The binder covered a surface of a LuxR family transcriptional regulator from Actinomycetes that was made up largely of one helix and the loops beside it. The helix offered a row of aliphatic side chains bordered by acidic residues, while the loops presented threonines, prolines, a phenylalanine and accessible backbone groups.

The target had the following sequence: MSTQDASSPRTTRIIIVDDDPIVREVLTTALGSETDIEVIATAANGAEAVDVVHARTVDVVLMDVQMPVLDGVAATSRILALGGGTRVLLLTTFDDDSFLDGGLAAGASGFLLKTTPPERIAEAIRTVRAGGKVLSPGPTSRVLDRYVRGQSPRVASTEDLDLSEREQEVLRLLCQARTNHQIARRMNIADTTVKTHVSSIMRKMGVGNRLEIVVEAHRRGLGG

The starting design was a helical minibinder of 84 residues: MDELRRDLYRMYYLYIAAKSTNSEKFEKMLEEYIEILGNMISPDMREKLAKMSPEEKRVFRELARELEPLYPEYSELFRVLREV

The predicted pose of the binder on its target:
Amino acid sequence: MSTQDASSPRTTRIIIVDDDPIVREVLTTALGSETDIEVIATAANGAEAVDVVHARTVDVVLMDVQMPVLDGVAATSRILALGGGTRVLLLTTFDDDSFLDGGLAAGASGFLLKTTPPERIAEAIRTVRAGGKVLSPGPTSRVLDRYVRGQSPRVASTEDLDLSEREQEVLRLLCQARTNHQIARRMNIADTTVKTHVSSIMRKMGVGNRLEIVVEAHRRGLGG
Amino acid sequence: MDELRRDLYRMYYLYIAAKSTNSEKFEKMLEEYIEILGNMISPDMREKLAKMSPEEKRVFRELARELEPLYPEYSELFRVLREV
């Protein structure tokens, strides 16, 4: 059945979780206008969100982080523990970095600012449904800053990754929050060459995106 | 999240919805929140606005620029938002 249905377009079934009824209504209207997205329910808190995911097929949960009863980080953990393949995309503001760290640890597929335009939220939903990870620029900067500065591992090694000398330098610059263009200029190489190195690093580290490179590097205790 | 940030995000969302749907409902709700925020202008409001992140400040400055021609009677609010 699922293999036969792989050639059929399917609507991405989402729920919107936010304790503010105005936000729920606006996002339902905006995202429901997308032909490939169906808002099948809304929830006012994390506990309600868990109940909906338990009872229904949900592809992506779009969920505010700060909520009463059960917050978005705790709800993420419970939703993923259900094991049904539902992905969680968190909405956040810049006023609580602890939710960002907790959301990554809980396995959220991404973070967006609450000021993200609905069309970009829709693009993020599609990416997450396809198995990707998404961070909007603000949360990305703060997550990288915390992992770069707040992680001070005394033990660091890239030896078991078989990174080339060029790849090690690219990795070091990625951990300093440099963009591909900045890396290219600093190393005096083409932007496309940097992209090739980033792809190779992803493969060798077993990760699927740029942010995961930095997170995995810090988990391994990298030195410069 | 404090009450000011909640109302600012509500204004943002309502503007997006009103613009995309031409809904009188969302337009009326938008004006209600513009009025609420306009009636809260105070040193306390300015202090809270100053503590917002640079990205939030940029978004609300841009929102204020878009709204002021549509709601010129609330120009004091939009000037306050642009000044952060």

All structures and changes in binding described here were computed from models of the complex, and none was measured.

In the starting model, helix 1 of the binder lay across the target helix, from I22 to L27, and the loop containing K114 and T115. Helix 2 met target I22, E25 and T29, while helix 4 and the loop before it reached target F94. Each mutant was built on, and compared with, the best design up to that point, called the parent sequence.

## Mutant 1: K25->F

With K25->F, the binder was predicted to bind more loosely than the parent sequence. K25, on binder helix 2, had formed a salt bridge with target E25, whereas the phenylalanine found no lasting partner. The mutation apparently gave up a charge pair and gained no hydrophobic contact in return, so the lysine was kept.

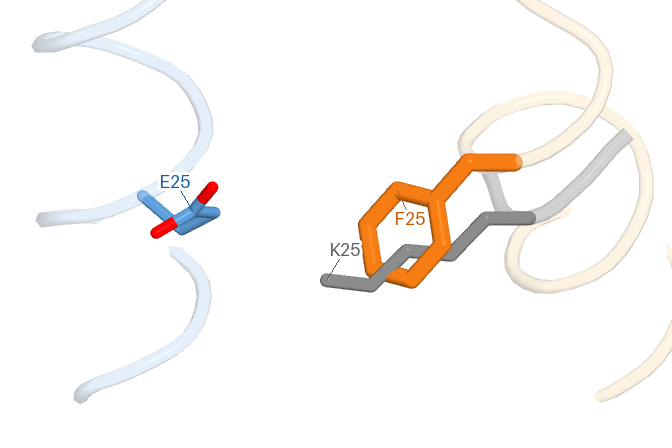
K25->F is shown beside target E25, with the old side chain in gray, the new one in orange and the target in blue. Only one of the repeated predictions is pictured each time, with dashes for its possible hydrogen bonds; the text goes by what most predictions agree on, which may be fewer bonds.

## Mutant 2: Y33->W

Carrying Y33->W, the binder was expected to attach less firmly. Both rings rested against target I22 from helix 2, but in the mutant, binder Y13 no longer lay against target K114. The larger indole may have disturbed the seating of the neighbouring helix. Tyrosine was retained.

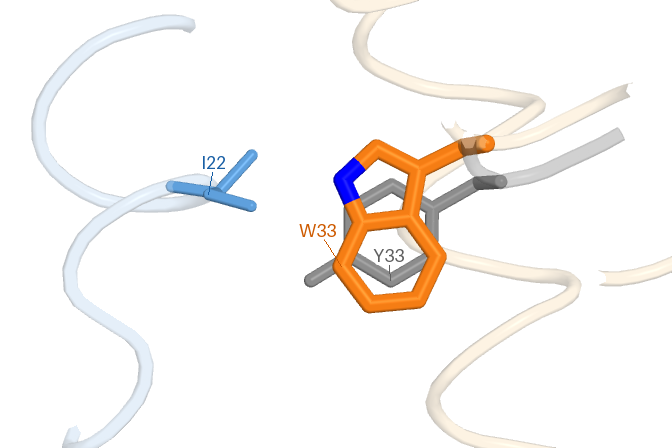
Y33->W is shown with target I22.

## Mutant 3: R5->Y

Introduced into the parent sequence, R5->Y produced essentially no net change in modelled binding. This helix 1 position exchanged a salt bridge with target D95 for contact with the ring of target F94, while binder S53 lost its own contact with F94. The gain and losses plausibly offset one another, and the mutation was not adopted.

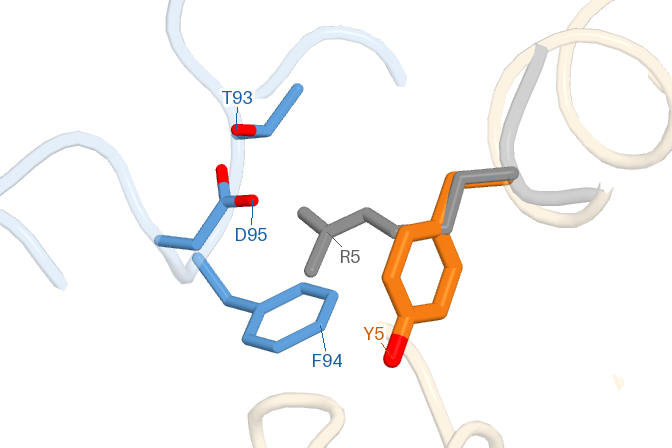
R5->Y is shown with target T93, F94 and D95.

## Mutant 4: Y12->W

The mutation Y12->W improved predicted binding. Y12, on helix 1, had lain against target T115 and hydrogen-bonded to its backbone. Tryptophan kept the contact without the hydrogen bond, which suggested that a broad ring covering this loop was worth more than the tyrosine hydroxyl. W12 entered the parent sequence.

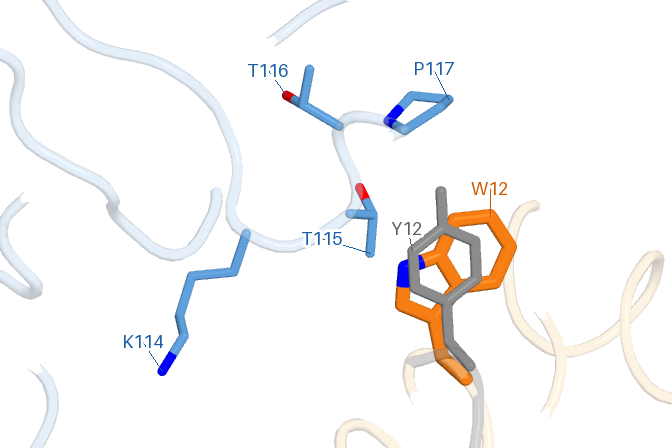
Y12->W is shown with target K114, T115, T116 and P117.

## Mutant 5: S20->Y

The calculation indicated that S20->Y would probably compromise binding. Neither serine nor tyrosine at this helix 1 position engaged the target consistently, so the contacts did not explain the loss. The serine stayed.

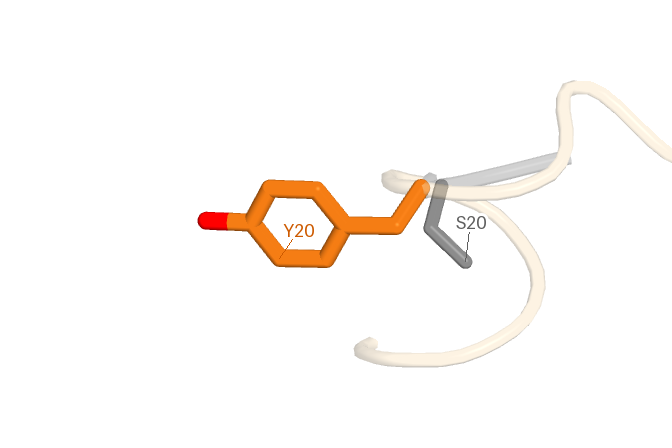
S20->Y is shown with no target residue close enough to be drawn.

## Mutant 6: I16->H

The I16->H mutant was modelled as a looser binder than its parent. Both side chains reached target P118 from helix 1. Histidine is more polar than isoleucine and may have suited the proline ring less well in these particular surroundings, although the contact itself survived. The parent sequence was left unchanged.

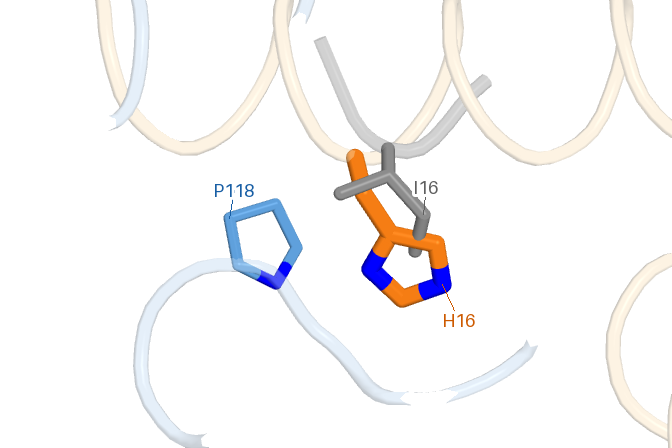
I16->H is shown with target P118.

## Mutant 7: S53->P

With S53->P in place, the binder was predicted to hold the target more firmly. The serine, in the loop before helix 4, had touched target F94, and the proline touched both F94 and D95. Proline rings sit well against aromatic faces and also restrict backbone motion, and either property could have contributed. P53 was carried forward with W12.

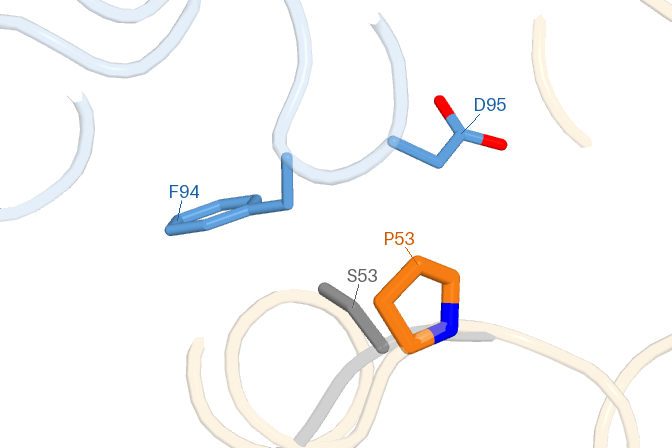
S53->P is shown with target F94 and D95.

## Mutant 8: S20->Y

Introduced into the parent sequence that now contained P53, S20->Y produced a loss in computed binding. This time the tyrosine reached target A30 and P118, where serine had made no stable contact, but the binder shifted on the target. Accommodating the ring may have cost more than the added contacts returned. Since tyrosine had also fared worse without those contacts, the bulky ring itself may have suited this position poorly, and it was again set aside.

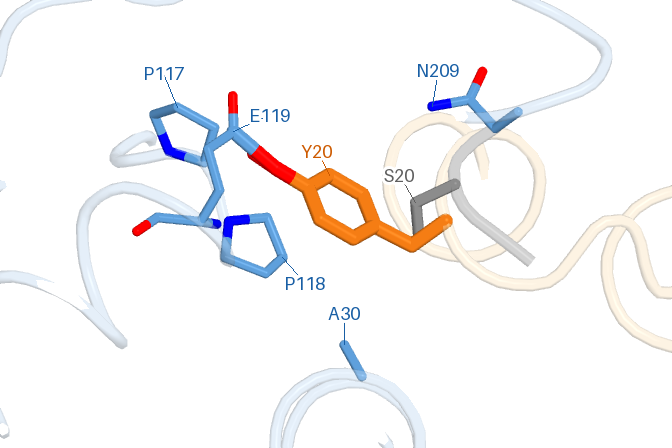
S20->Y is shown with target A30, P117, P118, E119 and N209, with the old binder laid onto the new pose.

## Mutant 9: I16->H, A17->G and V59->A

When introduced together, I16->H, A17->G and V59->A improved predicted binding. On helix 1, H16 preserved the contact with target P118, while G17 only grazed target V26, against which the alanine had rested. On helix 4, A59 still met target T115. Elsewhere, binder T21 gained contacts with target T29 and A30, and binder E56 lost contact with target F94.

The smaller side chains may have let the binder settle differently, bringing T21 against the target helix. No single mutation could be credited, however, and I16->H alone had been unfavourable in an earlier parent. All three were carried forward.

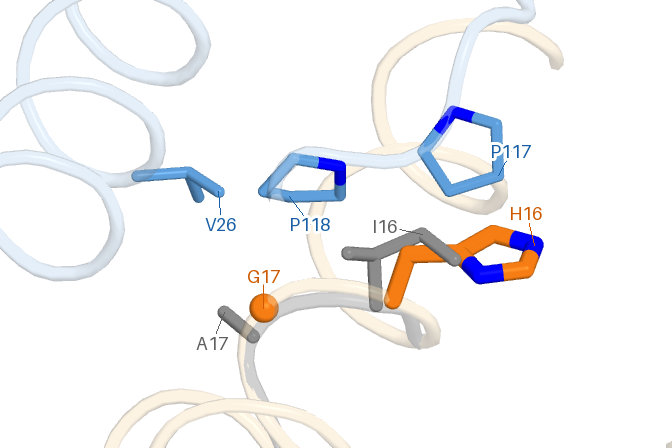
I16->H and A17->G are shown with target V26, P117 and P118, with the old binder laid onto the new pose.

## Mutant 10: E56->Q

According to the model, E56->Q would probably leave binding much as it was. The glutamate on helix 4 had only brushed target T93, whereas glutamine formed hydrogen bonds to the T93 backbone and to target D95. Such bonds compete with bonds to water, which might explain why they brought no clear benefit. E56 was kept.

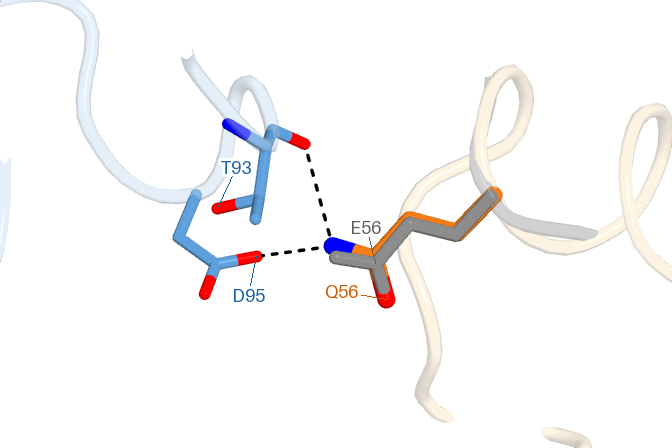
E56->Q is shown with target T93 and D95.

## Mutant 11: Y33->I

Y33->I gave a binder predicted to be far looser than the parent sequence. The shorter, branched isoleucine failed to maintain the tyrosine's contact with target I22, and the surrounding interface rearranged. Binder K25 left its salt bridge with target E25 to lie against T29, binder F26 lost contact with E25, and binder T21 lost target A30. New salt bridges, from binder R6 to target D20 and binder K28 to target E25, evidently did not compensate. Y33 appeared to help position helix 2 as well as cover I22, and it was retained.

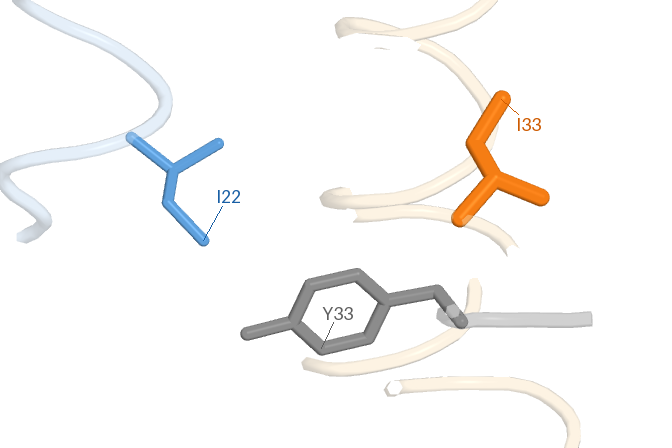
Y33->I is shown with target I22.

## Mutant 12: R58->K

Carrying R58->K, the binder was expected to attach about as firmly as before. Neither basic side chain on helix 4 held a persistent contact with the target. Binder P53 regained a contact with target D95 that had lapsed in the parent, but without evident benefit, and the arginine remained.

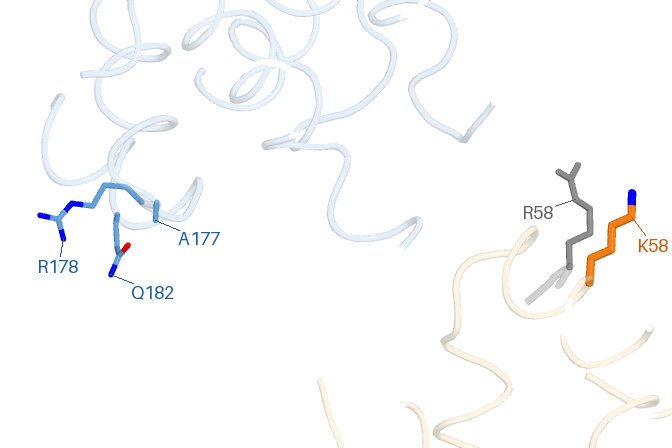
R58->K is shown with target A177, R178 and Q182.

## Mutant 13: R6->K

Placed in the parent sequence, R6->K produced no appreciable change in predicted binding. The arginine on helix 1 had made only glancing contact with target D20, so there was probably little to lose when lysine made no stable contact. Binder P53 again reached target D95. The mutation was not kept.

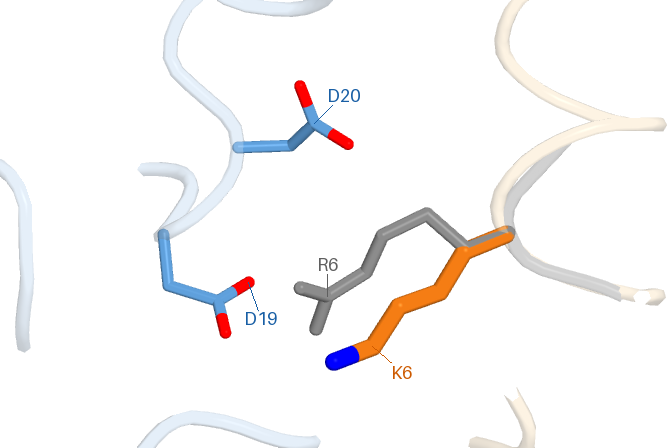
R6->K is shown with target D19 and D20.

## Mutant 14: R58->E

The charge reversal R58->E had essentially no effect on modelled binding. Like arginine and lysine, glutamate formed no lasting interaction with the target, and the contact between binder P53 and target D95 appeared once more. Tolerance of either charge suggested that position 58 lay outside the working interface. The parent sequence was unchanged.

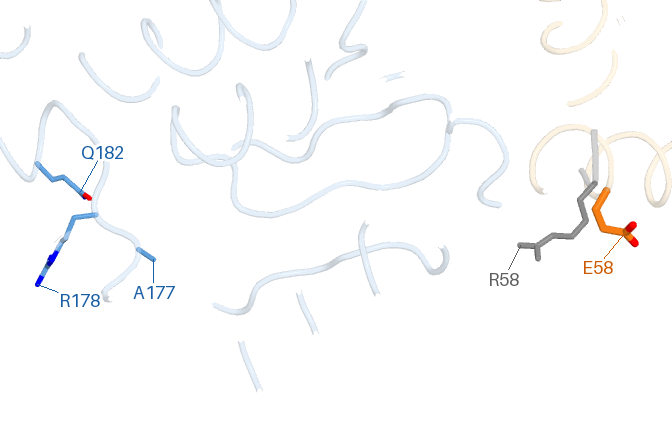
R58->E is shown with target A177, R178 and Q182.

## Mutant 15: Y9->W, Y13->Q and I41->A

Made together, Y9->W, Y13->Q and I41->A were predicted to compromise binding severely. On helix 1, W9 kept the tyrosine's contacts with target K114 and T115 but lost T93. Y13 had nestled among target V23, V26, L27 and K114 and hydrogen-bonded to the K114 backbone, whereas glutamine merely skimmed these residues and lacked that bond. Loop position 41 had no consistent target partner before or after, and binder H16 lost target P118. Removing the Y13 ring from its hydrophobic site was the likeliest cause, although no mutant isolated it. None of the three was adopted.

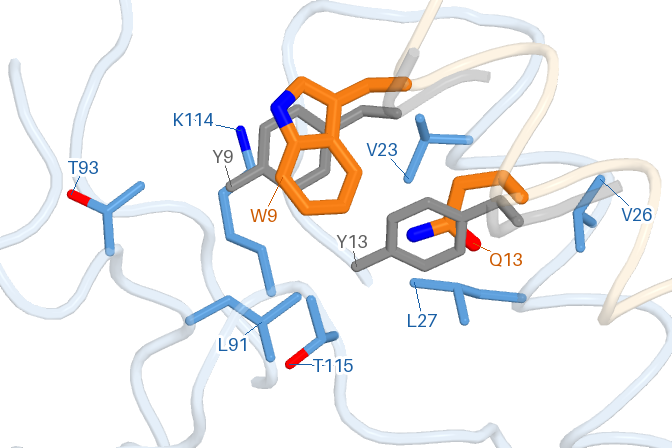
Y13->Q and Y9->W are shown with target V23, V26, L27, L91, T93, K114 and T115.

## The resulting design and the preferences of the target

The best design was mutant 9, which differed from the start by Y12->W, I16->H, A17->G, S53->P and V59->A. It was predicted to bind far better than the starting design, and its interface was modelled with confidence.

Its sequence was: MDELRRDLYRMWYLYHGAKSTNSEKFEKMLEEYIEILGNMISPDMREKLAKMPPEEKRAFRELARELEPLYPEYSELFRVLREV

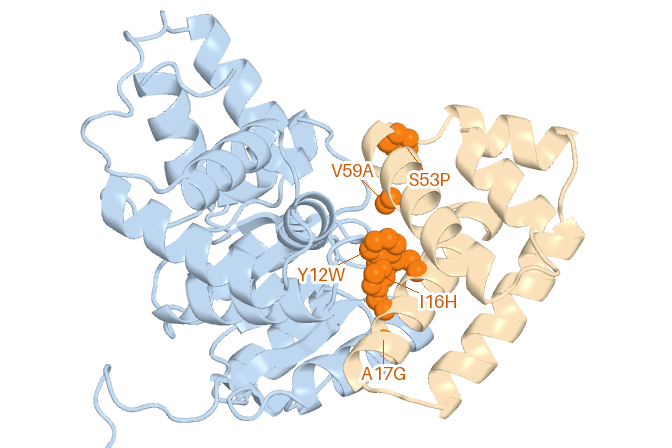
The whole final complex is shown with the target in pale blue, the binder in pale orange and the side chains that differ from the start as orange spheres.

The predictions favoured an interface built around aromatic residues on binder helix 1. Y13 spanned the target's aliphatic helix face and the K114 backbone, Y9 lay across target T93, K114 and T115, and tryptophan at position 12 covered target T115 and P117. Binder L14, M29 and Y33 surrounded target I22, with tyrosine preferred at position 33 over both a larger ring and a shorter aliphatic chain. Basic residues, R10 and K25, paired with target D20 and E25. Proline at position 53 suited target F94, while H16 and small residues at positions 17 and 59 were supported only as a set.

The models disfavoured tyrosine at binder position 20, phenylalanine in place of K25, I16->H on its own and the combination that removed Y13. They gave little reward for changes at positions 5, 6 and 58 or for added hydrogen bonds at position 56. Overall, they favoured keeping the fitted tyrosines and flanking charge pairs while refining the nonpolar fit against the target's loops.